The target was a LysR family transcriptional regulator from Rhodocyclales, possibly a single domain of it: MPYDLVDLKLLAAIAQHGTLKEAAAQNCLASSSASQRLNKLESALGVALFVRHRRGLELTSAGKVALHHAGIVLNTISQIEDEISPYTGTDYGH

The starting binder was a 115-residue nanobody: QVQLVESGGGLVQAGGSLRLSCAASGFTFYVADMYWYRQAPGKEREWVAAISPGGRRTEYADSVKGRFTISRDNAKNTVYLQMNSLKPEDTAVYYCYVKWRGDYWGQGTQVTVSA

In silico complex, binder last:
Amino acid sequence: MPYDLVDLKLLAAIAQHGTLKEAAAQNCLASSSASQRLNKLESALGVALFVRHRRGLELTSAGKVALHHAGIVLNTISQIEDEISPYTGTDYGH
Amino acid sequence: QVQLVESGGGLVQAGGSLRLSCAASGFTFYVADMYWYRQAPGKEREWVAAISPGGRRTEYADSVKGRFTISRDNAKNTVYLQMNSLKPEDTAVYYCYVKWRGDYWGQGTQVTVSA
Repeated sequence: MPYDLVDLKLLAAIAQHGTLKEAAAQNCLASSSASQRLNKLESALGVALFVRHRRGLELTSAGKVALHHAGIVLNTISQIEDEISPYTGTDYGH
Repeated sequence: QVQLVESGGGLVQAGGSLRLSCAASGFTFYVADMYWYRQAPGKEREWVAAISPGGRRTEYADSVKGRFTISRDNAKNTVYLQMNSLKPEDTAVYYCYVKWRGDYWGQGTQVTVSA
């Protein structure tokens, strides 16, 4: 698989924040690493997911489709942590 | 573009319950954290509760923990706040909030708890 969960988290963070800087910070990435990951993701999918705008990065139509599916994947992954939480005795997964 | 519309507020006796709703539009709801805030007269707006995009992680202010439950329905683009065991100190305008490129607030819904 030519991309990973970090790339999907980055896609969602860029959509929410509108800038690579804020999205990279949320994902604990250097801005250059975030830019490289976005470029690799777009290359792997064969399409631009964002366009540069005066106000930041805006989703393309393909970007909206990618984001929809990324959201489903990320929510499913988070269910692992939530469903394991009762076995750890923590408040993290309420 | 981003629009948040709260409803379900009203007048209730202490010990009673209310369920607030927030209808959301104009952004990708199911990937966003959603929040409830409240503002009592003469006081600063304060955070009440937060919910993750999947709806499984929730956080609450200490003053409401155990009494309020935040939930969401991603199919309906709606966030809820179930408020139980209401106290007069819960009287406030309740606001739905999201950060989506900028800060967006609903118009608020008034909750009044009589002693």

The site was mostly helical. It comprised target residues A12 and I14 to H17 with the adjoining loop residue G18, the strand residues L57 and L59, and a helical face running from K64 to D82. Numbering is sequential along each chain, with no antibody scheme. All structures and binding effects described here were computed, and none was measured.

In the starting binder's CDR1, T28 rested against target L67, while Y30 lay over target H68 and G71 and hydrogen-bonded to H68. In CDR2, R56 lay against target Q79 and D82. In CDR3, the K99 backbone bonded to target Q16, W100 covered target A15 and Q16, and R101 reached the target backbone at A15, Q16 and L57 while forming a salt bridge with target E58.

## Variant 1: T28V

T28V left predicted target engagement about level with the starting design. Valine has threonine's branched shape, with a methyl in place of the hydroxyl, and it rested against target L67 just as threonine had. The hydroxyl seemed to matter little beside this leucine. The starting sequence remained the working design.

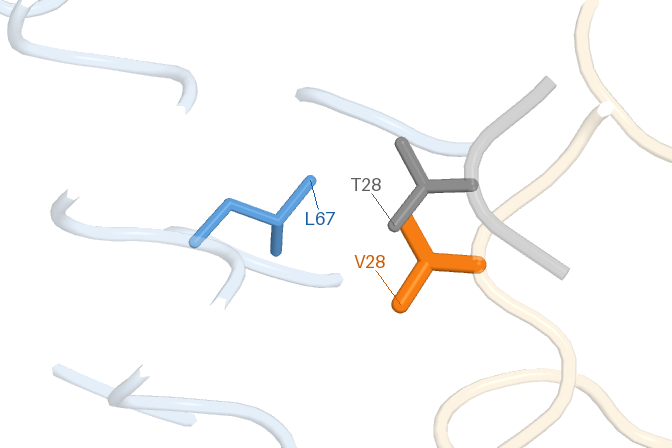
T28V beside target L67, with the old side chain in gray, the new one in orange and target residues in blue. Only one of the repeated predictions is pictured each time, with dashes for its possible hydrogen bonds; a bond that most other predictions lack is treated as absent in the text.

## Variant 2: R56I/R101T

Under R56I/R101T, predicted binding was worse. The binder could no longer be placed reliably, so the new residues' contacts were unknown. Both replacements swapped a long, charged arginine for a short, branched side chain, one near target Q79 and D82, the other near target A15, L57 and E58. Either could have been responsible, and neither was kept.

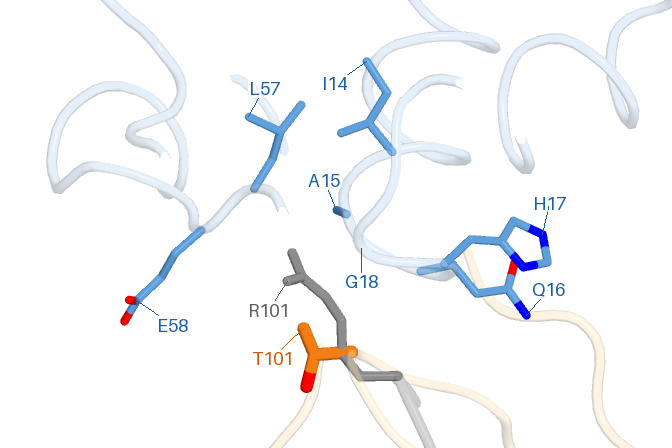
R101T with target I14 to G18, L57 and E58.

## Variant 3: V31T

V31T appeared to compromise binding in the prediction and was dropped. Binder V31 had only grazed target L67 and G71, yet threonine left the complex without a dependable pose. A hydroxyl may be unwelcome on this nonpolar patch, although such light contacts explain little.

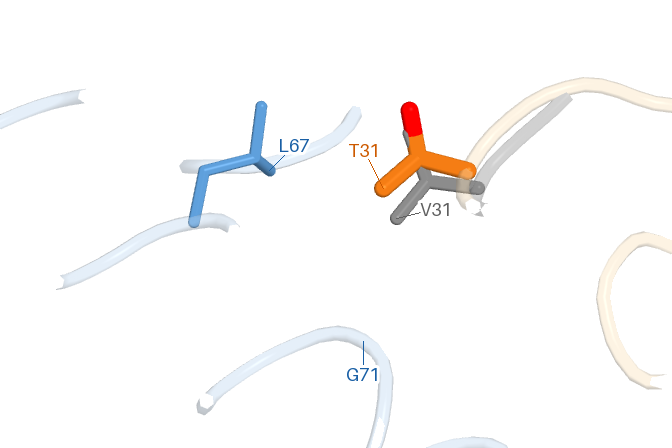
V31T near target L67 and G71.

## Variant 4: Y30L

With Y30L, predicted engagement improved over the working design. The tyrosine's hydrogen bonds to target H68 disappeared. Leucine instead settled against target G71 and I72, and its backbone bonded to target N75. Glycine leaves a shallow spot on a helix surface, and a smaller side chain may have let the binder loop sit closer there. Y30L was carried forward.

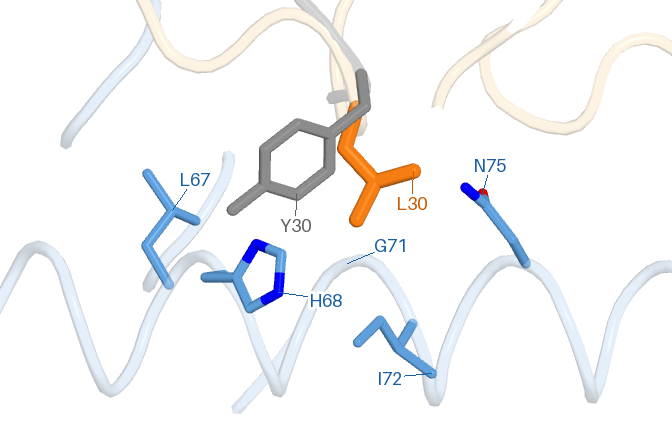
Y30L with target H68, G71, I72 and N75.

## Variant 5: W100D/R101F

Under W100D/R101F, predicted binding was far worse, and no trustworthy pose emerged. Binder W100 had covered target A15 and Q16 with a broad ring, which a small, charged aspartate could hardly imitate. Phenylalanine had no side-chain donors for the bonds that binder R101 made to the target backbone at I14, A15 and L57. The two effects could not be separated, and the pair was discarded.

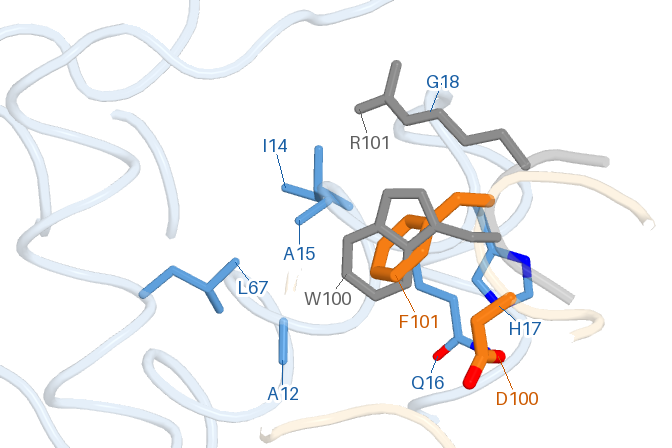
W100D/R101F laid onto the earlier design's pose, with target A12, I14 to G18 and L67.

## Variant 6: R101Y

R101Y appeared to compromise predicted binding severely. The arginine had run past target H17 and G18 to bond with backbone groups and pair with target E58; with tyrosine, the binder's position became uncertain. A rigid ring probably could not follow the path of a flexible chain with a polar tip. Arginine stayed.

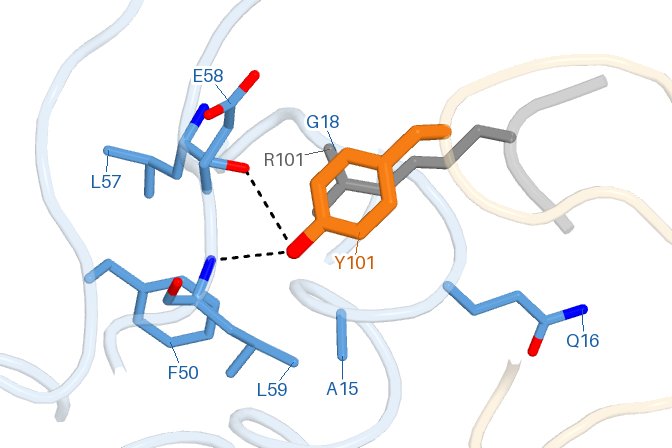
R101Y with target A15, Q16, G18, F50 and L57 to L59.

## Variant 7: L30G/G54L

Predicted engagement fell far below the working design with L30G/G54L. The model found no reliable arrangement for the complex. Glycine removed the side chain that had met target G71 and I72, while leucine added bulk where binder G54 had just brushed target N75. Lost packing, crowding or both could account for the result. Neither replacement was retained.

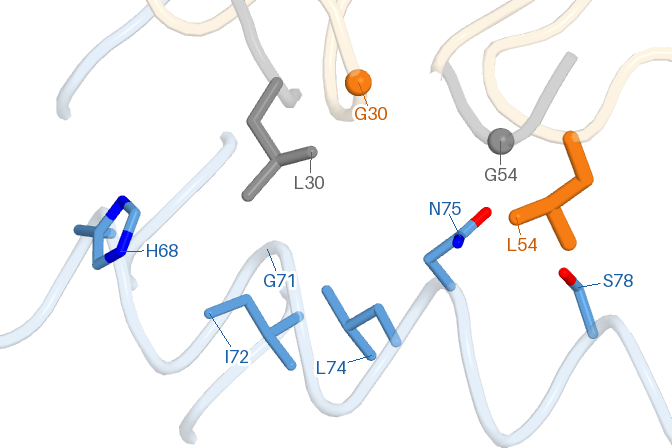
L30G/G54L with target H68, G71, I72, L74, N75 and S78.

## Variant 8: T28V/R56N

Under T28V/R56N, predicted binding was better. Binder R56, which in the working design formed a salt bridge with target D82, gave way to an asparagine that hydrogen-bonded to both S78 and D82 of the target. Binder V28 kept the contact with target L67, and binder L30 gained one with target H68.

T28V had been neutral on its own, which pointed to R56N, though that test used an earlier background. A short amide, able to donate and accept hydrogen bonds, plausibly suited neighbouring serine and aspartate residues. Both replacements entered the working design.

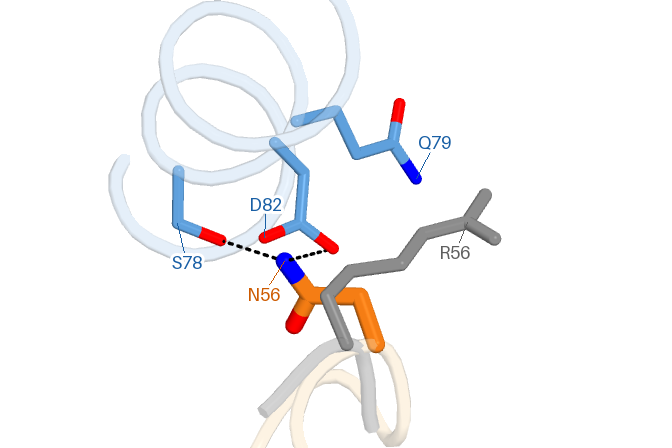
R56N with target S78, Q79 and D82.

## Variant 9: L30D/N56S

L30D/N56S appeared to weaken binding greatly in the model. Binder D30 kept the backbone bond to target N75 but lost leucine's packing against target H68, G71 and I72. Binder S56, probably too short to replace the amide, only skimmed target S78 and D82. With contacts thinning in both places, neither replacement could be singled out, and both were dropped.

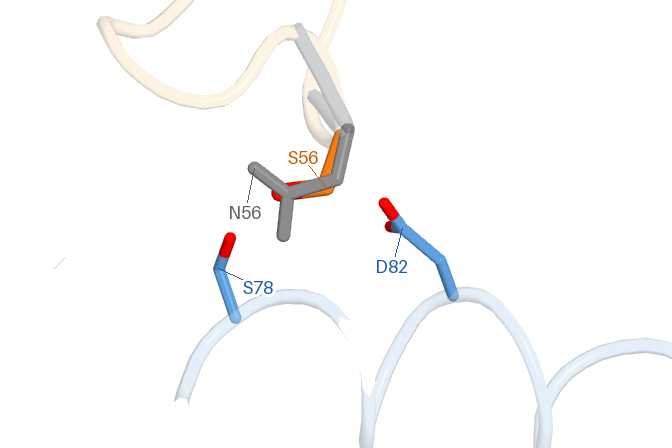
N56S with target S78 and D82, the old binder laid onto the new pose.

## Variant 10: P53N/N56F

P53N/N56F sharply reduced predicted engagement and was set aside. Binder residue 53 stayed at the margin of target N75, though losing proline may have loosened the loop. Binder F56 lay against target E81 and D82, putting a nonpolar ring beside acidic groups without asparagine's hydrogen bonds. The disturbance reached CDR1, where L30 lost target H68 and exchanged its backbone bond to target N75 for simple packing.

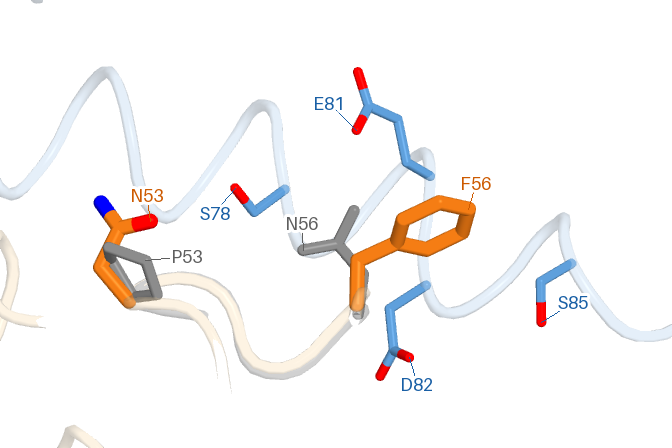
P53N/N56F with target S78, E81, D82 and S85, the old binder laid onto the new pose.

## Variant 11: V31D/G54A

Under V31D/G54A, predicted binding was far worse, with no convincing placement of the binder. Aspartate put a charge where binder V31 had rested on target L67, and alanine added a methyl near target N75. The earlier V31T result suggested that polarity at 31 was costly, but alanine's share remained unknown. The working design was unchanged.

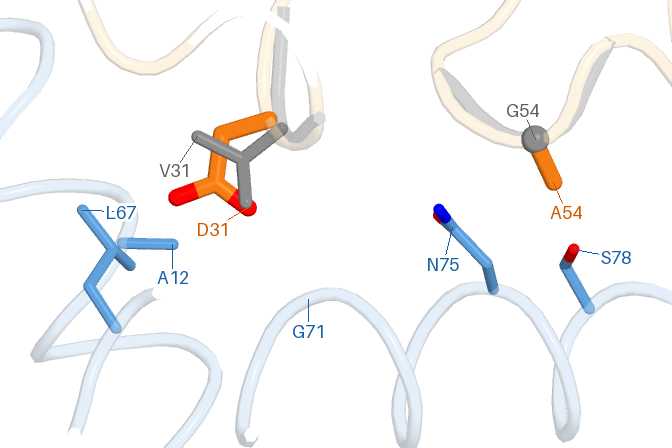
V31D/G54A laid onto the earlier design's pose, with target A12, L67, G71, N75 and S78.

## Variant 12: K99Y/R101Q

K99Y/R101Q appeared to boost predicted binding. Binder K99 had no persistent target contact in the working design, whereas Y99 leaned against target H17. Binder Q101 gave up the salt bridge to target E58 but preserved the bonds to the target backbone at A15, Q16 and L57, along with packing against H17 and G18.

The salt bridge was therefore dispensable in this pairing. What arginine and glutamine share, and the threonine and aromatic residues tried here lack, is a flexible chain ending in hydrogen-bond donors. Both replacements were carried forward, with the credit undivided.

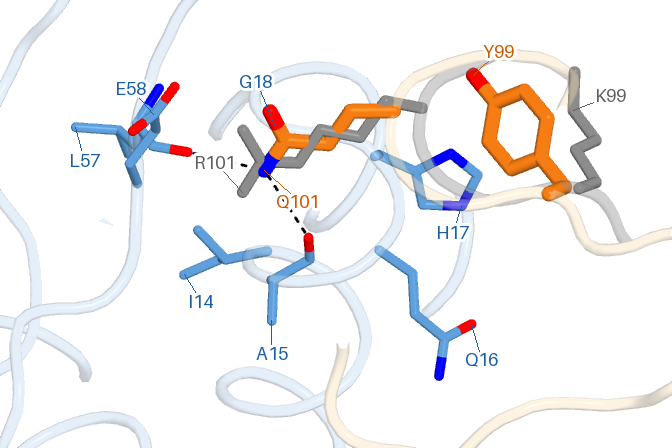
K99Y/R101Q with target I14 to G18, L57 and E58.

## Variant 13: L30N

L30N improved predicted engagement relative to the working design. Asparagine gave up leucine's packing against target H68 and I72, but hydrogen-bonded to the H68 backbone while keeping the contact with target G71 and the backbone bond to target N75. Elsewhere, binder V28 gained target H68 and binder Y99 lost target H17.

Asparagine may have combined leucine's compactness with the backbone bond that tyrosine once made. The similarly sized aspartate, tried in a pair, normally cannot donate such a bond. L30N was kept.

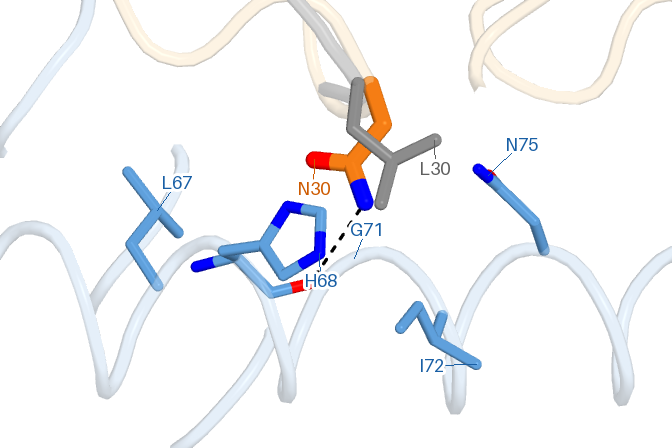
L30N with target L67, H68, G71, I72 and N75.

## Variant 14: N56D

Under N56D, predicted binding was worse. Aspartate retained the hydrogen bond to target S78 but lost the one to target D82, and placed its negative charge close to that residue's own. Because the shape hardly changed, the likely causes were repulsion and the missing donor. Asparagine stayed.

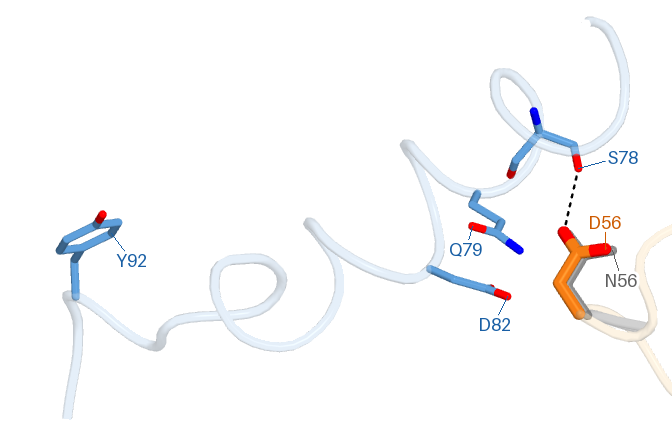
N56D with target S78, Q79, D82 and Y92.

## Variant 15: G54H

G54H appeared to damage predicted binding badly and was not kept. Histidine pressed against target N75 and S78 and hydrogen-bonded to target D82, but the backbone bond that binder G54 now made to N75 was gone. Binder N56 also lost its bond to target S78, and binder V28 lost target H68. The added bulk probably shifted the binder, so that new contacts came at the expense of more useful ones.

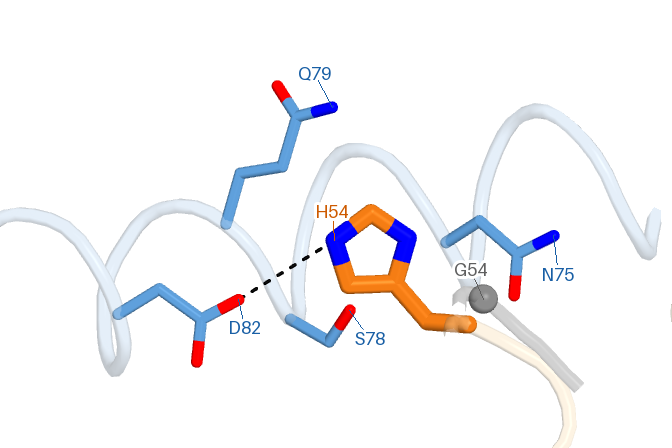
G54H with target N75, S78, Q79 and D82.

## Variant 16: V28I/N56H

V28I/N56H reduced predicted engagement relative to the working design. Binder I28 still met target L67 but touched K64 in place of H68. Binder H56 bonded to target Q79 and lay against D82, without asparagine's bonds to S78 and D82. Both larger side chains had changed partners, so either could have caused the decline. Neither was kept.

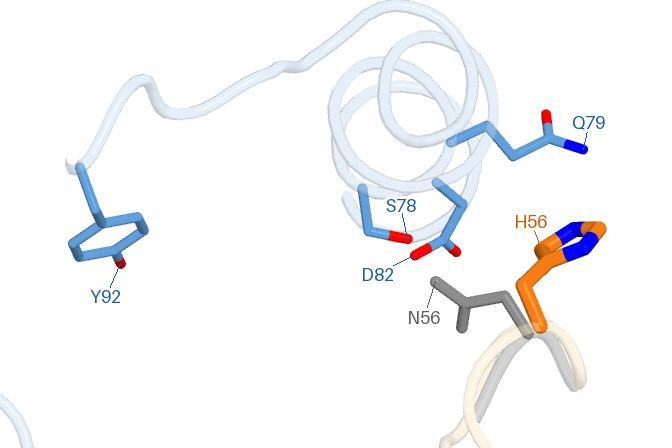
N56H with target S78, Q79, D82 and Y92.

## The final design

The best design overall was variant 13, carrying T28V/Y30N/R56N/K99Y/R101Q. It was predicted to bind far better than the starting nanobody, and its interface was modelled with confidence.

Its sequence was: QVQLVESGGGLVQAGGSLRLSCAASGFVFNVADMYWYRQAPGKEREWVAAISPGGNRTEYADSVKGRFTISRDNAKNTVYLQMNSLKPEDTAVYYCYVYWQGDYWGQGTQVTVSA

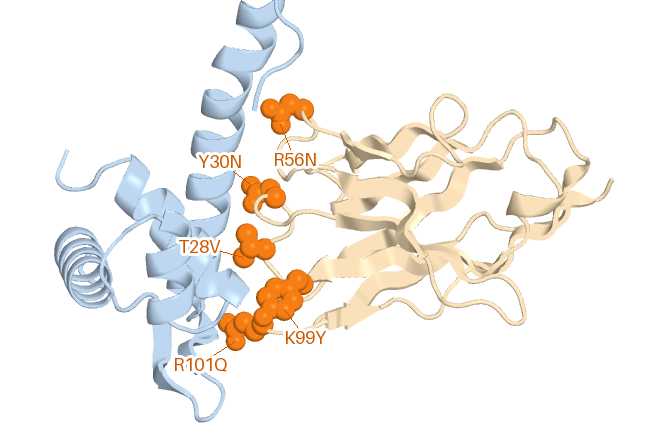
The final complex, with the target in pale blue, the binder in pale orange and the side chains that differ from the start as orange spheres.

## What the target wants

Along the target's long helix, the predictions favored compact side chains. Neutral amides did best at binder position 30, bonding to the H68 backbone beside G71, and at 56, bridging S78 and D82. Valine suited positions 28 and 31 against target L67, with threonine comparable only at 28. Glycine was preferred at 54, where the binder backbone met target N75.

At the other end of the site, the predictions favored a flexible hydrogen-bond donor at binder position 101, reaching the target backbone at A15 and L57. Binder W100 covered target A15 and Q16, though it was only replaced in a pair. Y99 arrived together with Q101 and made no lasting contact, so its value was uncertain.

The clearest things to avoid in these predictions were an aromatic ring at 101, bulk at 54, a negative charge at 56 and a polar side chain at 31. Paired replacements also cast doubt on rings or serine at 56 and on glycine or aspartate at 30. Overall, the models favored well-placed neutral hydrogen bonds, and the best design kept neither of the salt bridges seen along the way.